The site on this Caenorhabditis nigoni galectin poses a problem of both backbone and side-chain chemistry. It offers the edge of a β-sheet, where backbone groups need hydrogen-bond partners at the right spacing, among aromatic rings, lysines and a neighbouring helix. A binder has to meet that edge while covering nonpolar surface and compensating any polar group it takes away from water. Every structure and outcome here is a prediction, with no affinity measurement behind it.

The target sequence, which may be one domain of the protein: MSPWTFYAPFKSGGMTVNIEHEGPFKIIKVDGEVILKKNCGEDKFAGEDLFKKNKLNFRIVTTGTQKYGYFLKYHVNDMPLADYVKNHHVHYPTWEIVETHTRVCFDKNENEIYIDGCRLENDVKREFTDEGCTITFPVAGGEGEIKVQGSGDPNIGLQYLFFLDGIKRMPSCD

The starting design, a 75-residue minibinder: MKKTTKKVSDDIIIETSSDEIPELYVKSISGKILKKVQLDSNFFITEAEQVDEKTVFVRLINADLDFFQADLKLD

The predicted pose of the binder on its target:
Amino acid sequence: MSPWTFYAPFKSGGMTVNIEHEGPFKIIKVDGEVILKKNCGEDKFAGEDLFKKNKLNFRIVTTGTQKYGYFLKYHVNDMPLADYVKNHHVHYPTWEIVETHTRVCFDKNENEIYIDGCRLENDVKREFTDEGCTITFPVAGGEGEIKVQGSGDPNIGLQYLFFLDGIKRMPSCD
Amino acid sequence: MKKTTKKVSDDIIIETSSDEIPELYVKSISGKILKKVQLDSNFFITEAEQVDEKTVFVRLINADLDFFQADLKLD
Repeated sequence: MSPWTFYAPFKSGGMTVNIEHEGPFKIIKVDGEVILKKNCGEDKFAGEDLFKKNKLNFRIVTTGTQKYGYFLKYHVNDMPLADYVKNHHVHYPTWEIVETHTRVCFDKNENEIYIDGCRLENDVKREFTDEGCTITFPVAGGEGEIKVQGSGDPNIGLQYLFFLDGIKRMPSCD
Repeated sequence: MKKTTKKVSDDIIIETSSDEIPELYVKSISGKILKKVQLDSNFFITEAEQVDEKTVFVRLINADLDFFQADLKLD
């Protein structure tokens, strides 16, 4: 059975979680470190896996069978991964540049840009206008731009848009 | 509503449908349905590969970042 991978954001970075199967064993790694290894038996990988890392509580629910396929549902701090990611993005809007495996994160509290979890200190230009803030910086061999502006919806408030070389990128789903 | 389609070999394609019943299809290039799998939500194809003559591997993701994965046996 092929491995699964998901990303759990944390502060301005995060963790890559890998779920691997080797013979009868289920193996869970976080950033390459084995966190859990258990003997499930051949083709018996359904079940619940619980572990903690970096103060986050992970729960992975696998259902199904080898015959019909497996569904995997991820939870972080007792919420589905998608909800956890959405809550994280309230303070840490995040975008992924898929072609270079580059993750861009904006820390709203510090007004700082992180690329793959590392704060970008140089060549960051900030322009303030009546319409909002535009932040320009080098990333992935090109020019990144984050626009902070009113969304037009008082229930949403500010919106955060990312452009790479003038092309709008959608927020990360993982 | 979104659909995803991916050709996995000269003779085989994989298609998801998000109509009223979420389903995964393994089809021949001529459109004949070789395998049908009922899904529990609307999924999109992230990986698909014909592993051997009678086996197709699929991996799907949904909007909740849940995964479906199977080695589908063809008849």

In the starting model, the binder's seventh strand runs along a target strand, with backbone hydrogen bonds from binder F67 to target L72 and from binder Q69 to target Y70. Binder D40, F43 and F68 gather around target F71, binder D40 and D66 form salt bridges with target K73, and binder L65 rests against the helix at target L81 and A82. Binder F57 and R59 meet the target's N-terminus.

All changes are made in the binder. Each variant is built from, and compared with, the reference: the best design up to that point.

## Variant 1: Q38N

Our model suggests that Q38N has little effect on recognition of the target. Binder Q38, in the fourth strand, only grazes target F71, and asparagine does the same. Shortening the side chain by a methylene while keeping its amide probably matters little so close to the interface's rim. The starting design remains the reference.

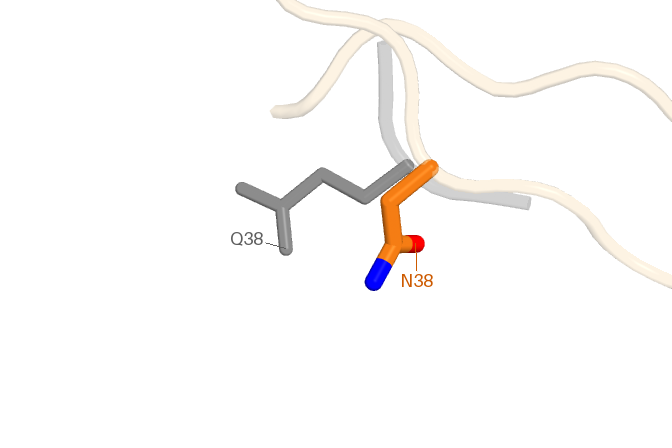
Binder Q38N has no target residue near enough to draw; close-ups show the old side chain in gray, the new one in orange and target residues in blue. Only one of the repeated predictions is pictured each time, with dashes for its possible hydrogen bonds; the text counts only contacts that most of the models share.

## Variant 2: F57W

With F57W, predicted affinity is roughly maintained. In the binder's sixth strand, phenylalanine lies against target S2, whereas the larger tryptophan meets target M1. Nearby, binder R59 gains a hydrogen bond to the backbone of target S2, while binder Q69 loses its own bond there and its contact with target W4. Binder F67 and Q69 both pick up target L72. These gains and losses appear to cancel, and the change is not kept.

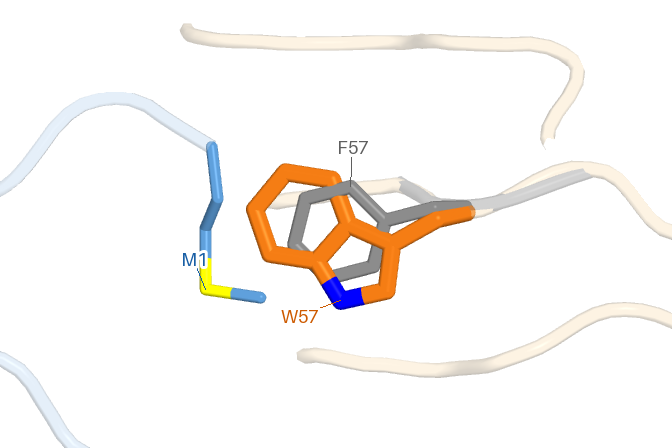
F57W beside target M1, with the old binder laid onto the new pose.

## Variant 3: L39I+Q69W

Following L39I+Q69W, the binder is expected to hold the target less tightly. In a binder loop, I39 makes fuller contact with target F71 than leucine does. On the seventh strand, W69 keeps the backbone bond to target Y70 and lies against target W4, F45 and Y70, but gives up glutamine's hydrogen bond to the backbone of target S2.

More nonpolar contact is therefore no guarantee of improvement. The bulky indole may fit awkwardly, or the branched isoleucine may strain its loop, but the pair cannot be separated. Neither is kept.

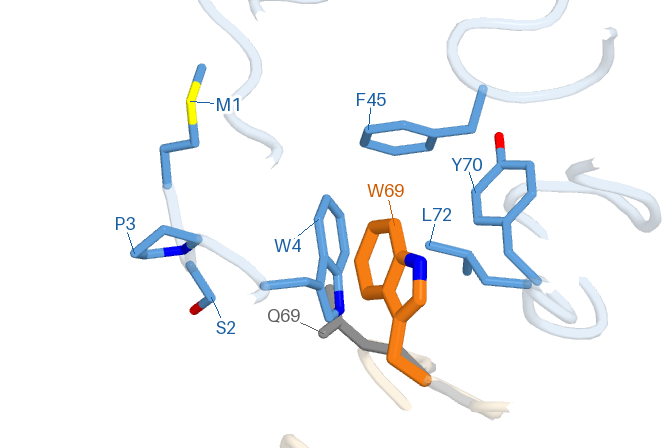
Q69W among target residues including W4, F45, Y70 and L72.

## Variant 4: F68M

The F68M variant is predicted to be a severely impaired binder. Binder F68, in the seventh strand, lays its ring against target G69 and F71; with methionine, the model finds no reliable placement for the binder. Glycine has no side chain, so it leaves backbone exposed for a flat ring to cover. Methionine is also hydrophobic, but it is flexible and lacks that flat face, which suggests that shape matters here. F68 stays.

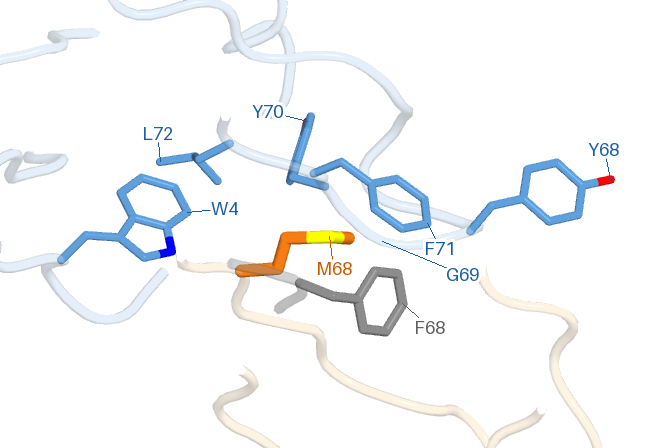
F68M near target G69 and F71, with the variant laid onto the earlier design's pose.

## Variant 5: F68Y+Q69V

The binder bearing F68Y+Q69V outperforms the reference in the prediction. Tyrosine preserves the ring contacts with target G69 and F71 and adds a hydrogen bond to the backbone of the target's own Y68. Binder V69 loses the bond to target S2 but keeps the backbone pairing with target Y70, and fits against target W4 and L72. Binder F67 also gains contact with target L72.

Both changes are chemically plausible contributors: one adds a hydroxyl to an existing ring, and the other supplies a compact residue that favors β-strands. Since the S2 bond disappears here too, its loss alone is unlikely to explain variant 3. Both changes enter the new reference.

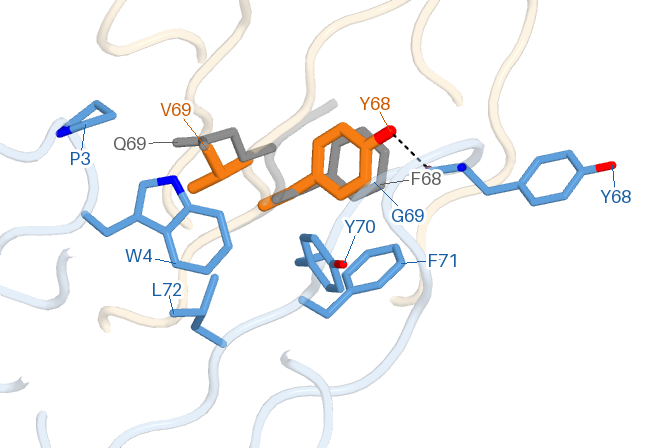
F68Y+Q69V with target residues including W4, Y68, G69, F71 and L72.

## Variant 6: Y68E

According to the prediction, Y68E makes the binder far worse at holding the target. The model no longer settles on a trustworthy complex, so there are no new contacts to read. Glutamate removes the ring that covers target G69 and F71, along with the hydroxyl, and brings a charge to a largely nonpolar patch. Together with F68M, this points to a need for an aromatic ring at binder position 68. The tyrosine stays.

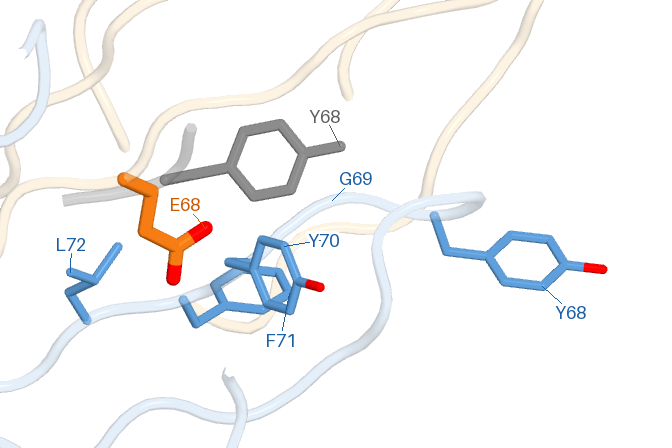
Y68E near target Y68, G69 and F71, with the variant laid onto the earlier design's pose.

## Variant 7: A70L

Our model suggests that A70L greatly hinders recognition of the target. Binder A70, further along the seventh strand, only brushes target G69, yet leucine leaves the binding arrangement too uncertain to interpret. A light contact need not mean spare room: the alanine may sit where anything larger disturbs the meeting of the strands. The change is discarded.

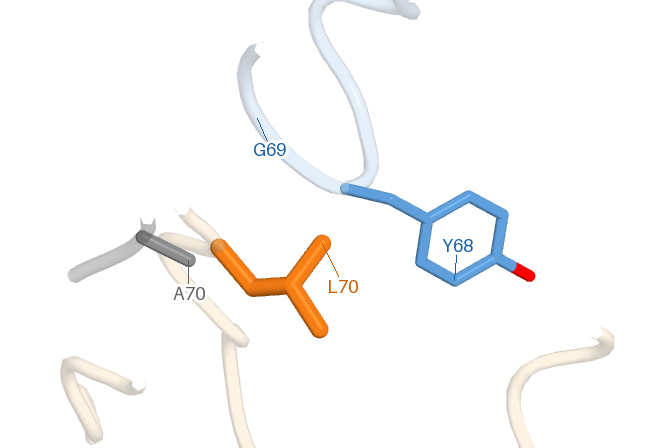
A70L beside target Y68 and G69.

## Variant 8: L65W+D66W

With L65W+D66W, computed affinity worsens. In the reference, binder L65 reaches target L81, A82 and V85 in the helix, plus C173 and D174 at the C-terminus. Tryptophan retains only the helix contacts. Binder W66 still lies against target K73 but cannot form aspartate's salt bridge, and binder F67 loses contact with target L72. Adjacent large rings may crowd this end of the strand, though neither can be blamed individually. The reference is unchanged.

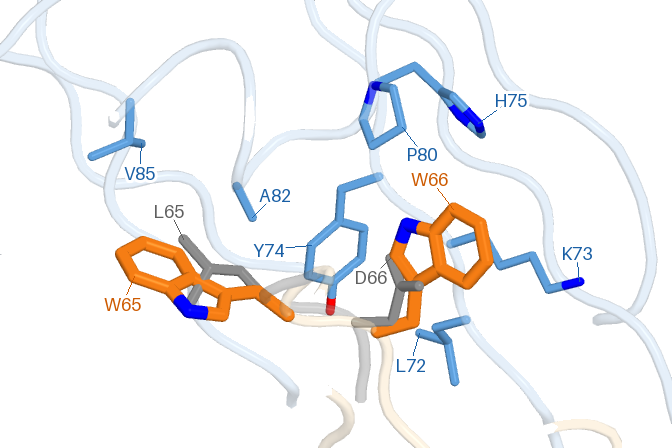
L65W+D66W with target residues including K73, A82 and V85.

## Variant 9: F57L

Following F57L, the binder is expected to bind about as tightly as the reference. Binder F57 now rests on target P3, and the smaller leucine makes no lasting contact with the target. Since both enlarging and shrinking this residue are tolerated, its contact with the N-terminus probably contributes little. F57 is retained.

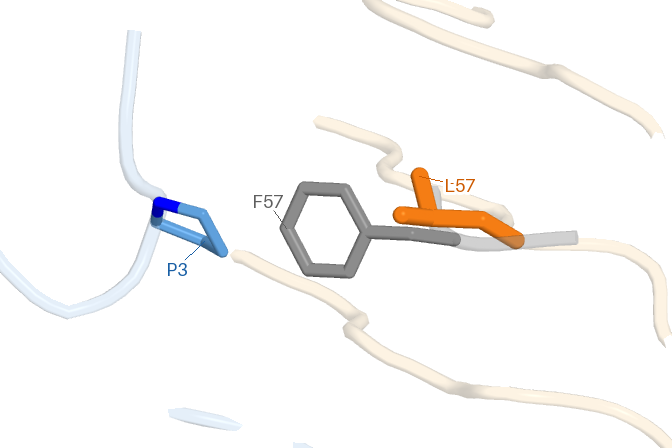
F57L beside target P3.

## Variant 10: F43Q+A70V

For F43Q+A70V, the predicted verdict is a much weaker binder. Replacing the ring at binder loop position 43 with glutamine leaves only a glancing contact with target F71, while binder V70 presses more closely against target G69. The binder settles differently: its V69 gains contact with target Y70, but its L39 leaves target F71 and its Y68 loses the hydrogen bond to the target backbone.

Either change could be responsible, by uncovering target F71 or by crowding target G69. Crowding would agree with A70L. Neither is carried forward.

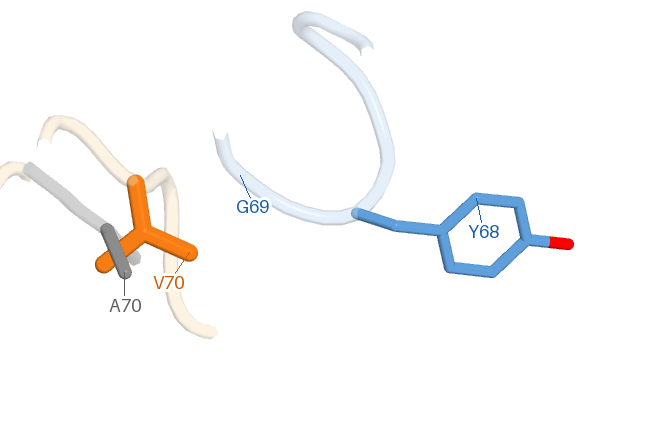
A70V beside target Y68 and G69.

## Variant 11: K35R+D66E

In the prediction, the binder bearing K35R+D66E outperforms the reference. Binder K35, in the fourth strand, has no persistent target contact, whereas arginine hydrogen-bonds to the backbone of target K67. Its guanidinium group is well suited to donating a hydrogen bond to a carbonyl. Binder E66 stays against target K73, but the salt bridge made by aspartate is gone.

The arginine bond is an appealing explanation, although no variant isolates it. The result does suggest that the salt bridge is dispensable, and so is an incomplete explanation for variant 8. Both changes join the reference.

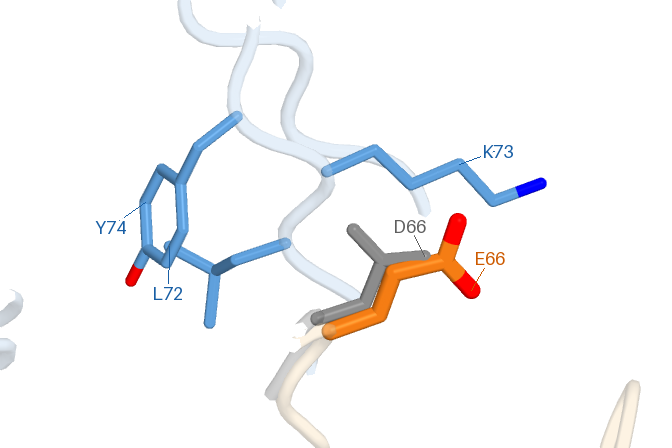
D66E with target L72, K73 and Y74.

## Variant 12: Q38R+L39F

According to the prediction, Q38R+L39F makes the binder much worse at holding the target. Binder Q38 skims target F71 and L39 sits against it, but neither larger replacement keeps a stable target contact. The binder moves, its R35 loses the bond to target K67, and its D40 also parts from target F71. The added bulk may not fit this turn into the loop, though the individual effects are unknown. Both changes are dropped.

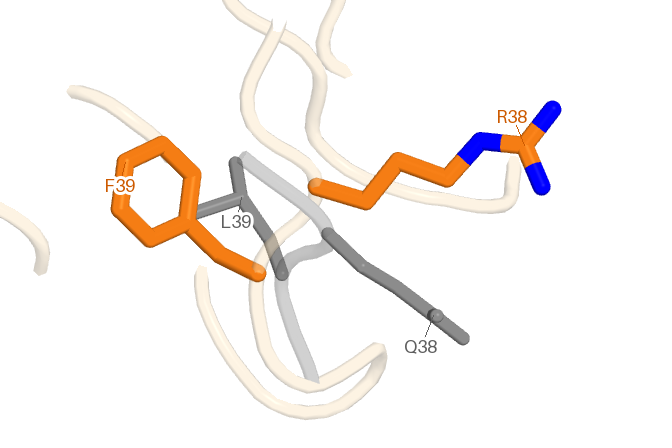
Q38R+L39F, with the old binder laid onto the new pose and no target residue near enough to draw.

## Variant 13: F67Q

Our model suggests that F67Q enhances recognition of the target. Glutamine preserves phenylalanine's backbone bond to target L72 and its contacts with target L72 and Y74. It also forms hydrogen bonds to the backbone of target T5 and to target Y74.

This single change can take the credit. The likely reason is that the spot has polar groups that a phenyl ring cannot satisfy: glutamine's methylenes supply contact while its amide finds partners. The variant becomes the reference.

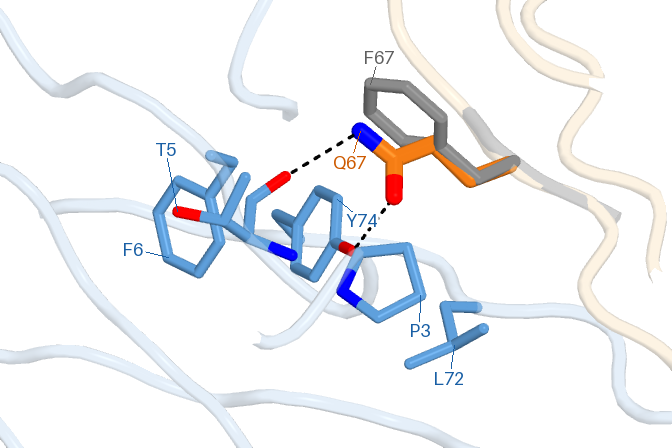
F67Q with target residues including T5, L72 and Y74.

## Variant 14: D40P+D64N

With D40P+D64N, modelled affinity declines. Both positions lie in binder loops. Proline touches target F71 as aspartate does, and N64, like D64, only skims target A82, so the contacts do not explain the result. Proline may restrict the loop, or removing negative charges may weaken attraction to the target's lysines. Neither change is kept.

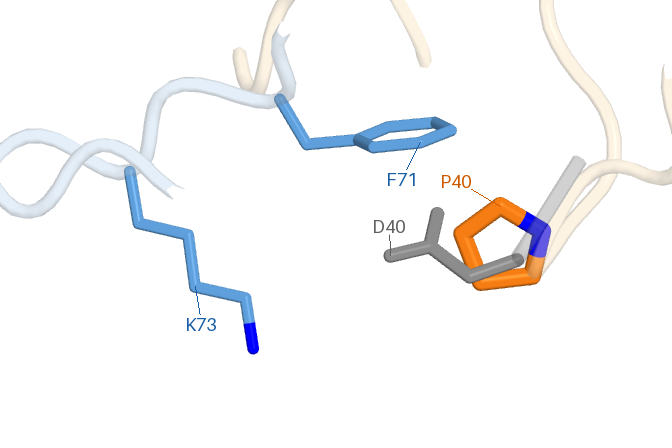
D40P beside target F71 and K73.

## Variant 15: D40E

Following D40E, the binder is expected to bind about as tightly as the reference. By now binder D40 touches target F71 without its original salt bridge to target K73. The longer glutamate keeps the contact and restores the bridge, with no clear benefit. Exposed ion pairs often yield little, because water already stabilizes both charges. D40 stays.

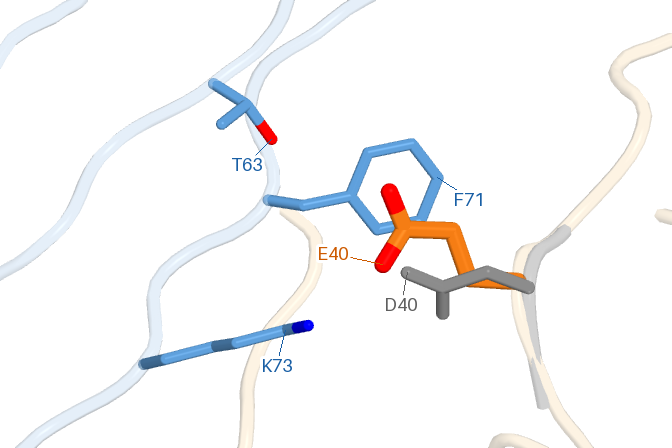
D40E with target T63, F71 and K73.

## What this target wants

The best design is variant 13, carrying K35R+D66E+F67Q+F68Y+Q69V. It is predicted to bind far better than the starting design, and its interface is modelled with confidence.

The final sequence: MKKTTKKVSDDIIIETSSDEIPELYVKSISGKILRKVQLDSNFFITEAEQVDEKTVFVRLINADLEQYVADLKLD

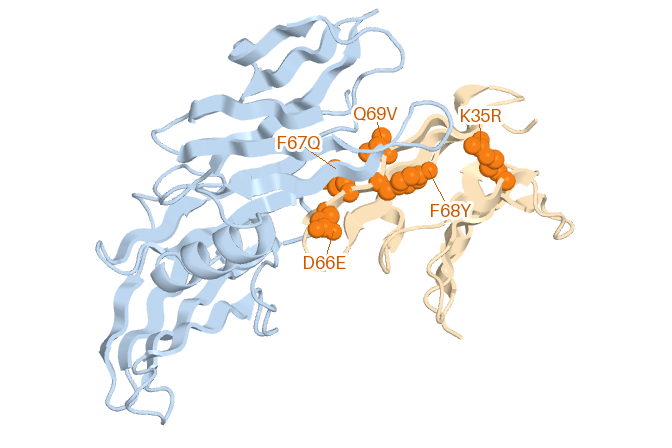
The whole final complex, with the target in pale blue, the binder in pale orange and side chains that differ from the start as orange spheres.

The predictions favor a binder strand whose positions 67 and 69 pair with the backbone of target L72 and Y70. Binder position 68 needs an aromatic ring over target G69 and F71, and tyrosine also reaches the target backbone. Glutamine suits position 67, where it bonds to target T5 and Y74. Compact valine at 69 fits target W4 and L72, while position 70 appears best left as alanine.

Around this strand, the favored design keeps binder L39, D40 and F43 against target F71, and L65 against the helix. Binder R35 bonds to the backbone of target K67, and R59 to that of target P3 and T5. The support for V69, R35 and E66 comes from paired changes, and R59 is never varied. Binder position 57 tolerates different hydrophobic sizes, and salt bridges to target K73 appear optional.

The predictions argue against losing the ring at binder position 68 or enlarging position 70. With less certainty, because the changes come in pairs, they also disfavor bulky rings at 39, 65, 66 and 69, proline at 40, and a polar replacement for F43.